Our target was a winged helix-turn-helix transcriptional regulator from unclassified Theionarchaea.

Its sequence: MTEKEEEECIKILHSKPSWKMLKYLFQNGTARYKDFTLFASTYTLNKRLKEFLKYNLIQHRFVKADTRKEWYELTDKGREIFLLLRKTIAIMEEKEEDEITGKNVISEK

The starting antibody Fv, numbered sequentially along each chain: VH: EVQLVESGGGLVQPGGSLRLSCAASGFTIDDYYIHWVRQAPGKGLEWVGAIRPIVDEINYADSVKGRFTISADTSKNTAYLQMNSLRAEDTAVYYCARGLKPQSKTAIAYWGQGTLVTVSS VL: DIQMTQSPSSLSASVGDRVTITCRASQVVYLFLAWYQQKPGKAPKLLIYAAFLLQSGVPSRFSGSGSGTDFTLTISSLQPEDFATYYCQQDRSYPWTFGQGTKVEIK

Backbone model:
Amino acid sequence: MTEKEEEECIKILHSKPSWKMLKYLFQNGTARYKDFTLFASTYTLNKRLKEFLKYNLIQHRFVKADTRKEWYELTDKGREIFLLLRKTIAIMEEKEEDEITGKNVISEK
Amino acid sequence: EVQLVESGGGLVQPGGSLRLSCAASGFTIDDYYIHWVRQAPGKGLEWVGAIRPIVDEINYADSVKGRFTISADTSKNTAYLQMNSLRAEDTAVYYCARGLKPQSKTAIAYWGQGTLVTVSS
Amino acid sequence: DIQMTQSPSSLSASVGDRVTITCRASQVVYLFLAWYQQKPGKAPKLLIYAAFLLQSGVPSRFSGSGSGTDFTLTISSLQPEDFATYYCQQDRSYPWTFGQGTKVEIK
Repeated sequence: MTEKEEEECIKILHSKPSWKMLKYLFQNGTARYKDFTLFASTYTLNKRLKEFLKYNLIQHRFVKADTRKEWYELTDKGREIFLLLRKTIAIMEEKEEDEITGKNVISEK
Repeated sequence: EVQLVESGGGLVQPGGSLRLSCAASGFTIDDYYIHWVRQAPGKGLEWVGAIRPIVDEINYADSVKGRFTISADTSKNTAYLQMNSLRAEDTAVYYCARGLKPQSKTAIAYWGQGTLVTVSS
Repeated sequence: DIQMTQSPSSLSASVGDRVTITCRASQVVYLFLAWYQQKPGKAPKLLIYAAFLLQSGVPSRFSGSGSGTDFTLTISSLQPEDFATYYCQQDRSYPWTFGQGTKVEIK
């Protein structure tokens, strides 16, 4: 993996629109393009969708026998990446054990 | 408000057939994976199979492949388990269940009450 | 197929005890693991999904940890209503598979 490839992946995952789009898909299962329009400009959305498709984080699906009814959804890889991001956040929010013992909480009450 | 109700269980002889129904309410079955899970008396849980109705994607456990068929009728909001060539080891309570999130394989969140299938001579 | 092995198969505990149940997958399942509670005559109830995420309506004394192949369900202070059988289940690869179960009994 080249440094350029690493930087591209980091850029995709670092952005606020990327997080919002992946979270939306995880929570709602599917999305149409318009569902993302509250998260970023048309330019940014189109770029992120192309990047997510390139890295196989999302896939484009259709209602059987009706290709005009279409949506985006997470792939298995996309779900895994989203869950790893969620786990990273949970670790960052974890308090140190000494502060959690709560010595200022007195049972004398 | 999310409910799944199984029906169609009963006593059947080895080699026989039986069709189970899973009537769903409070959601549209096209929106979720629908699972069948069974539990033999006094035993653990065994996944039987699942359908994703919107794209007619169906998967089975090896133990039932070729003998069981999962289907869905979106107009009736009902999933079905057709069981053929039944064996004694198919004796179990059969649950239908819905996935946690729309269009997602993640977890099995809402379960019916189950229906008993007994296969004996 | 991915085999799921739980330990222990059963345990006896008192109200207020910290209870730990482990689950091992025969292949890597990453975070794609769920925990269920089942009481006699009842359907299973989802407790934990994605290894560490608590299902809505489940008390905070339940927690899940681990990733890859080794997972743990913890009950921080056992309550009377927690006496049940607990199952882990992988949802990484078809067929979905469950552990054999861990029965938690009153001491």

Every structure and binding effect here was computed, not measured.

Trial 1 combined heavy P102L with light Y49M/F52A. Heavy P102, in CDR-H3, lay against target N28, and light F52, in CDR-L2, against target R86 and K87, while light Y49, in the framework, had no consistent partner. The predicted effect was strongly unfavorable for binding. No reliable complex emerged, and no single replacement could be blamed. The starting design remained the template, our best so far.

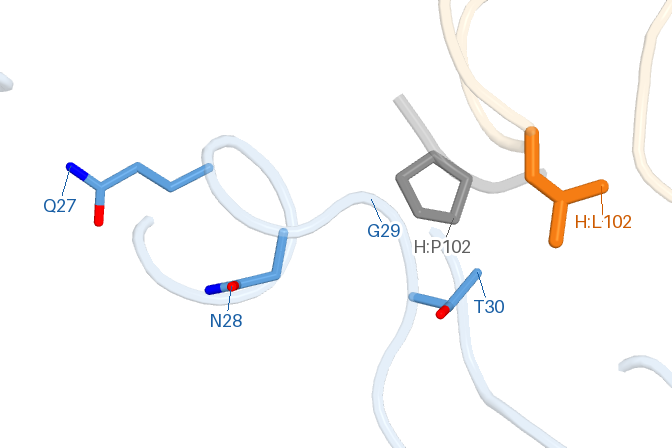
Heavy P102L near target Q27, N28, G29 and T30, with the old side chain gray, the new one orange and target residues blue. These views use one predicted model apiece and draw its polar contacts as dashes; some don't hold up in repeat predictions, and the text doesn't count them.

Trial 2 made heavy T106L in CDR-H3, where threonine only grazed target F26 and R79. The computed call was no real difference. Leucine fitted more closely against both, and light L53 and L54 reached target I106 and V105, but heavy I54 lost target V63. The added contact brought no evident gain, so the template stood.

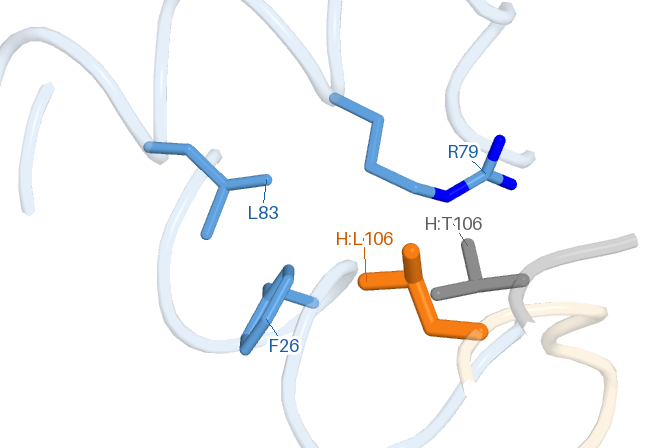
Heavy T106L with target F26, R79 and L83.

Trial 3 joined heavy S104A to light L31I/F32W. The CDR-H3 serine brushed target R79. In CDR-L1, light L31 rested on target L83 and L84, and light F32 on target R79, E80 and L83. Upon these replacements, the complex was predicted to form far less readily. It had no dependable geometry. Tryptophan may have crowded the target helix, but it was never tried alone.

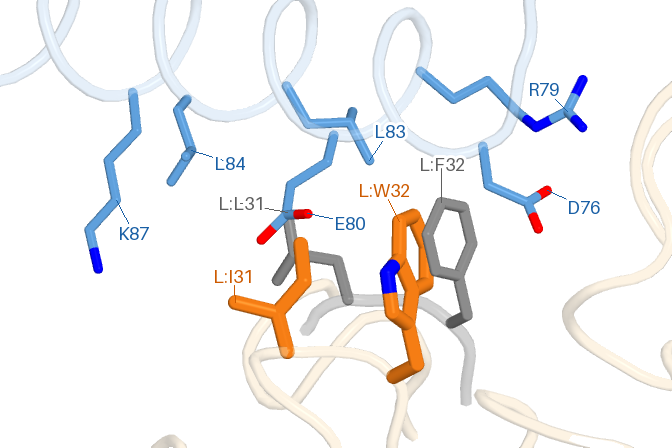
Light L31I/F32W with target R79, E80, L83 and L84.

Trial 4 brought together heavy I54F and light L31Y/F52L. Heavy I54, in CDR-H2, touched target V63 and W71, light L31 touched target L83 and L84, and light F52 touched target R86 and K87. The modelled effect on binding was very unfavorable. The antibody could not be placed with confidence, so contacts could not reveal which replacement mattered.

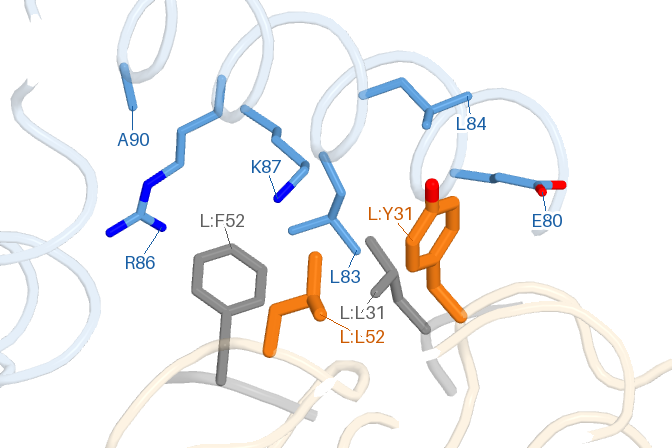
Light L31Y/F52L with target L83, L84, R86 and K87.

Trial 5 made heavy I54P alone, replacing that same isoleucine against target V63 and W71. The predicted call was far worse, again without a trustworthy complex. Proline restricts the backbone and lacks an amide hydrogen, so it may have distorted CDR-H2.

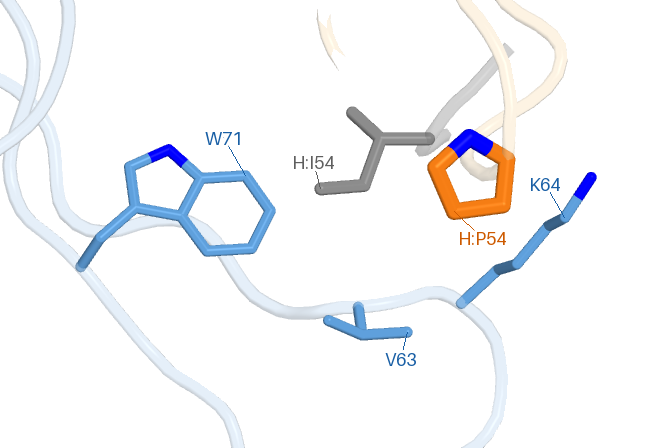
Heavy I54P laid onto the template's pose, with target V63, K64 and W71.

Trial 6 was heavy K101T, at a CDR-H3 lysine that leaned on target F26. With threonine there, the complex was expected to form about as readily. The shorter side chain only skimmed target F26 and Q27, and heavy Q103 lost target G29. Light Y49 came against target F26, perhaps compensating. The template kept its lysine.

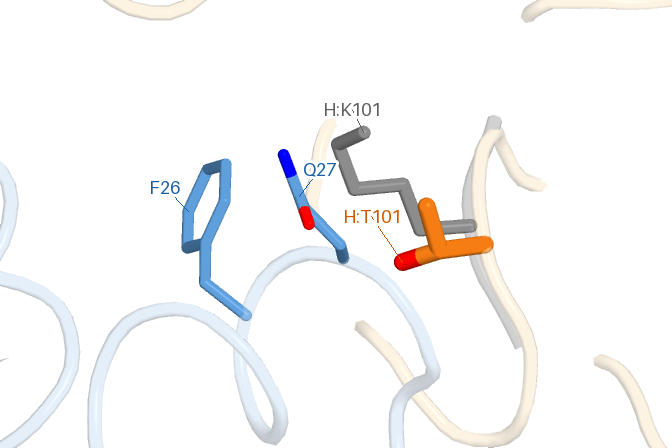
Heavy K101T with target F26 and Q27.

Trial 7, heavy K101Y, gave that same neighbor of target F26 an aromatic ring. The computed effect was essentially neutral for binding, and the template stayed. Tyrosine contacted both target F26 and Q27. With three quite different side chains faring alike, the position appeared permissive.

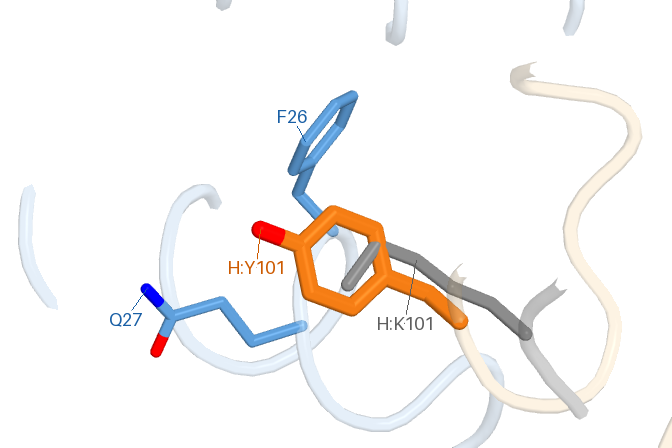
Heavy K101Y with target F26 and Q27.

Trial 8 made heavy S104N, at the serine that scarcely reached target R79. The modelled call was better. Asparagine formed a hydrogen bond to the backbone of target F26, and heavy T106 settled against that residue too, although heavy P102 loosened from target N28. The longer amide probably anchored the loop to a partner that serine had not reached. This became the template.

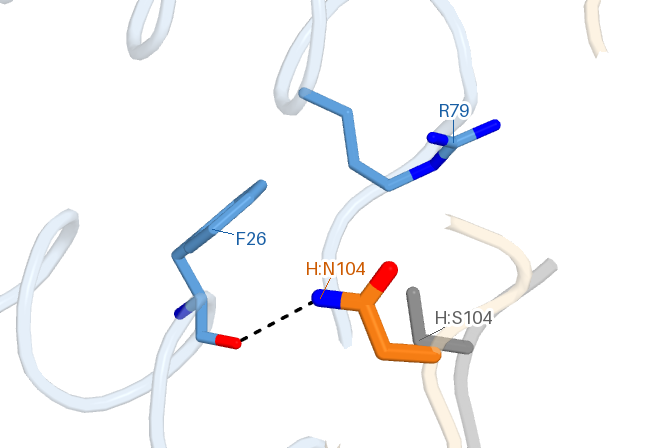
Heavy S104N with target F26 and R79.

Trial 9 isolated light F52L, where the ring lay against target R86 and K87. Upon this replacement, the complex was predicted to form less readily. Leucine kept target K87 and found I106, but gave up R86. Heavy P102 regained target N28, while heavy T106 lost target F26. A broad, flat ring likely covered the long arginine and lysine side chains better than a branched one could.

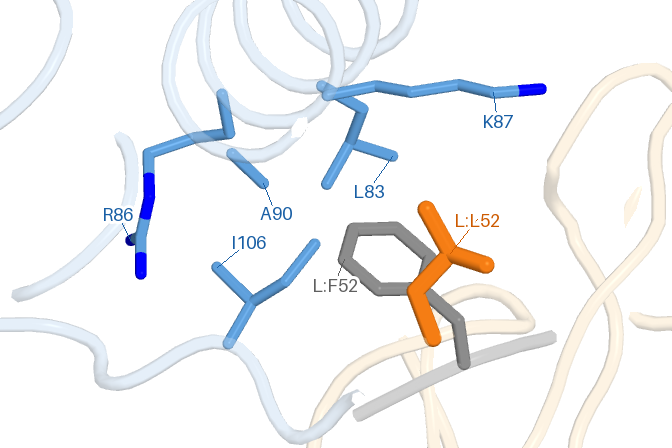
Light F52L with target R86, K87 and I106.

Trial 10 was light F32M, at the phenylalanine touching target R79, E80 and L83. The predicted effect on binding was about neutral. Methionine held all three contacts, and light R92, in CDR-L3, gained a salt bridge to target E80. This ring seemed dispensable, but the new bridge brought no clear benefit, and the template was unchanged.

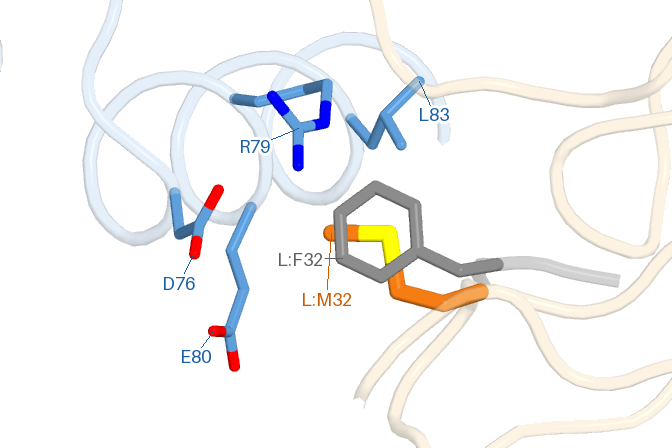
Light F32M with target D76, R79, E80 and L83.

Trial 11 paired light F32M with heavy I54L/K101L. In this template, heavy I54 touched just target W71, heavy K101 touched target F26, and light F32 still met target R79, E80 and L83. The computed call was better. Each new residue kept those partners. In CDR-L3, the backbone of light D91 gained a hydrogen bond to target R79, and light R92 lay against target E80 and formed a salt bridge with it. Leucine plausibly suited the target's two aromatic rings, but although light F32M alone had been neutral, no single replacement could take the credit. All three entered the template.

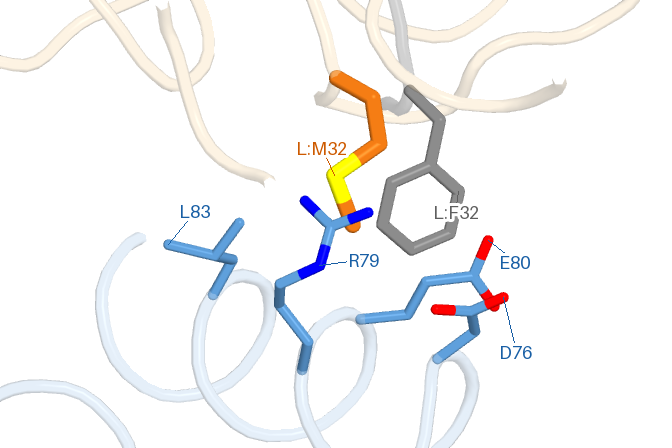
Light F32M, from the combined replacements, with target D76, R79, E80 and L83.

Trial 12 made heavy D30E in CDR-H1, where aspartate had no lasting contact with the target. After this replacement, the modelled complex formed about as readily. Glutamate found no partner either, so lengthening an acid outside the interface presumably changed little. It was not retained.

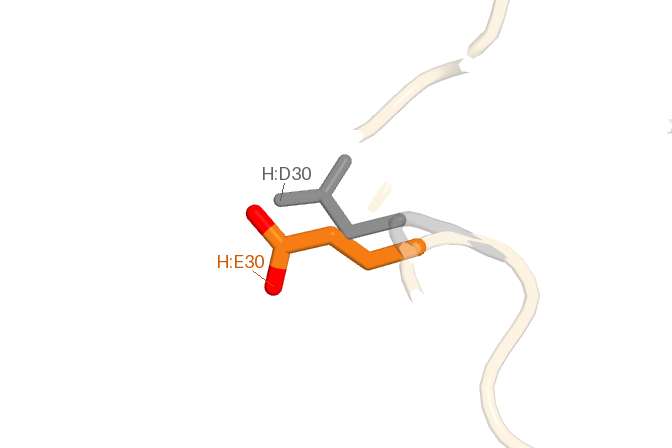
Heavy D30E, with no target residue close enough to draw.

Trial 13 was heavy Q103N, at a CDR-H3 glutamine resting on the target loop at G29 and T30. The expected effect was roughly neutral for binding. Asparagine maintained both contacts, suggesting that either length of amide would serve. The template kept glutamine.

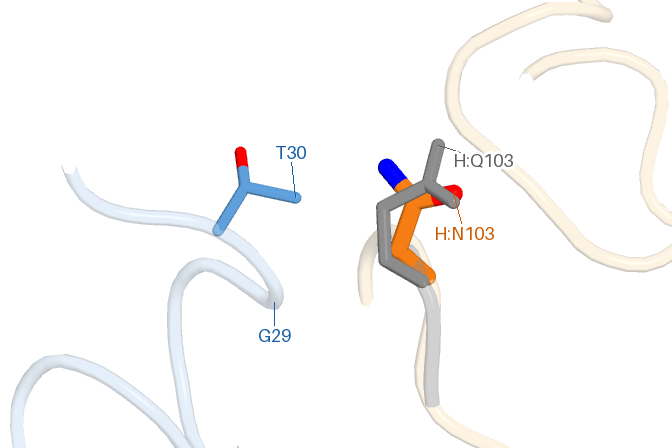
Heavy Q103N with target G29 and T30.

Trial 14 made light Y30M in CDR-L1, where tyrosine sat against target E80. The predicted call was better. Yet methionine only brushed target E80 and L84, so the contacts did not explain the gain. Removing a bulky ring beside the salt bridge to target E80 might have helped, but that was conjecture. The replacement joined the template.

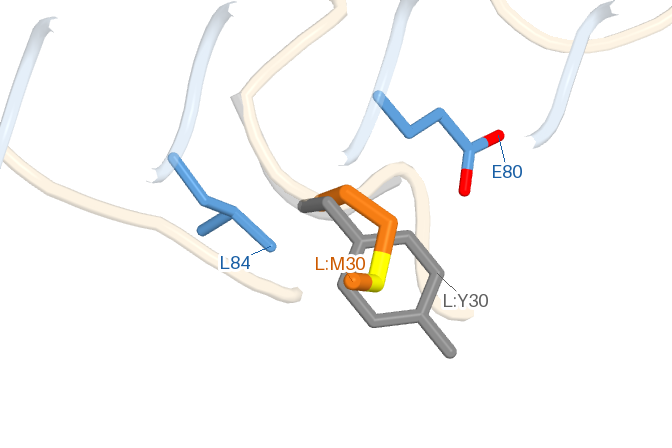
Light Y30M with target E80 and L84.

Trial 15 repeated light F52L, with the ring now spanning target R86, K87 and A90. Upon this replacement, the complex was computed to form far less readily. Leucine held only target K87. The ring had covered more of the helix in this template, which may be why losing it cost more than before.

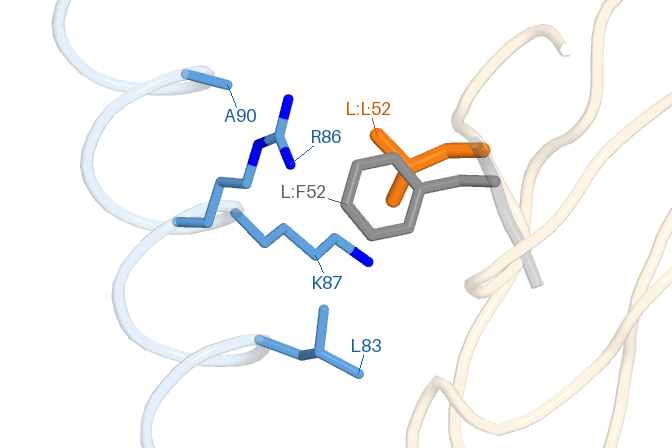
Light F52L with target L83, R86, K87 and A90.

Trial 16 combined heavy P102R with light F52Q/D91A. The proline lightly touched target Q27, N28 and G29, the phenylalanine covered target R86, K87 and A90, and the aspartate's backbone hydrogen-bonded to target R79. The predicted effect was unfavorable for binding. The antibody shifted, and heavy R102 hydrogen-bonded to the backbone of target N28, but light Q52 kept only target K87 and light A91 had no stable partner. Target R79 gained a hydrogen bond with heavy N104 while losing heavy T106 and light M32. Heavy T106 also left target F26, and light M30 closed on target E80. Losing the ring may have contributed, though these replacements could not be disentangled. The template stood.

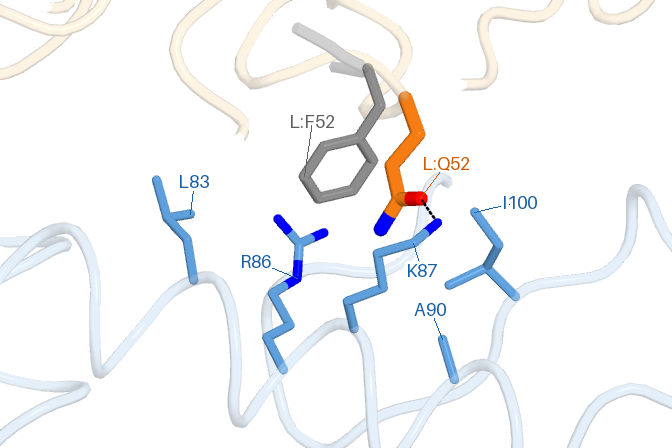
Light F52Q with target R86, K87, A90 and I100.

So the best design came from trial 14, carrying heavy I54L/K101L/S104N and light Y30M/F32M. It was predicted to bind far better than the starting antibody, with a confidently modelled interface.

Its sequence: VH: EVQLVESGGGLVQPGGSLRLSCAASGFTIDDYYIHWVRQAPGKGLEWVGAIRPLVDEINYADSVKGRFTISADTSKNTAYLQMNSLRAEDTAVYYCARGLLPQNKTAIAYWGQGTLVTVSS VL: DIQMTQSPSSLSASVGDRVTITCRASQVVMLMLAWYQQKPGKAPKLLIYAAFLLQSGVPSRFSGSGSGTDFTLTISSLQPEDFATYYCQQDRSYPWTFGQGTKVEIK

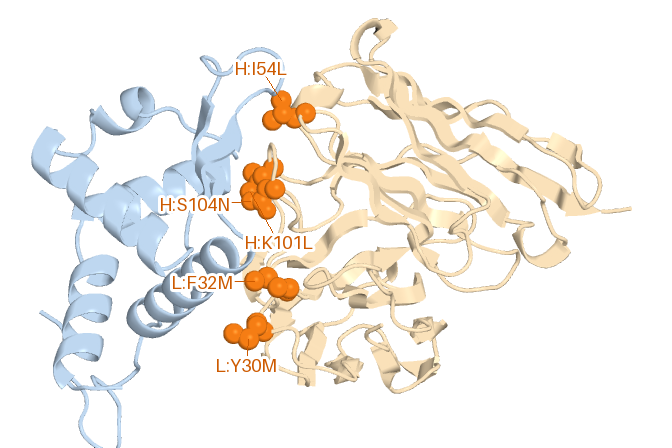
The whole final complex, with the target pale blue, the binder pale orange and side chains that differ from the start as orange spheres.

What, then, did this target want? Along its helix, the predictions favored an aromatic ring at light 52, over target R86, K87 and A90, with nonpolar light L31, M32, A50 and L53 alongside. At light 30, they preferred methionine to tyrosine. Around target F26, they favored an asparagine at heavy 104 that could hydrogen-bond to the backbone, flanked by heavy L101 and T106. Target W71 took aliphatic side chains at heavy 54 and 55.

The favored model also paired target acids with bases: E73 with heavy R52, despite the like charge of target R61 nearby, D76 with heavy K105, and E80 with light R92. Those three binder positions were never varied. Target R79 hydrogen-bonded to heavy T106 and the light D91 backbone.

The predictions left some latitude at heavy 101, 103 and 106 and at light 32, where swaps or extra contacts alone bought little. They argued against proline at heavy 54 and, most consistently, against giving up the ring at light 52.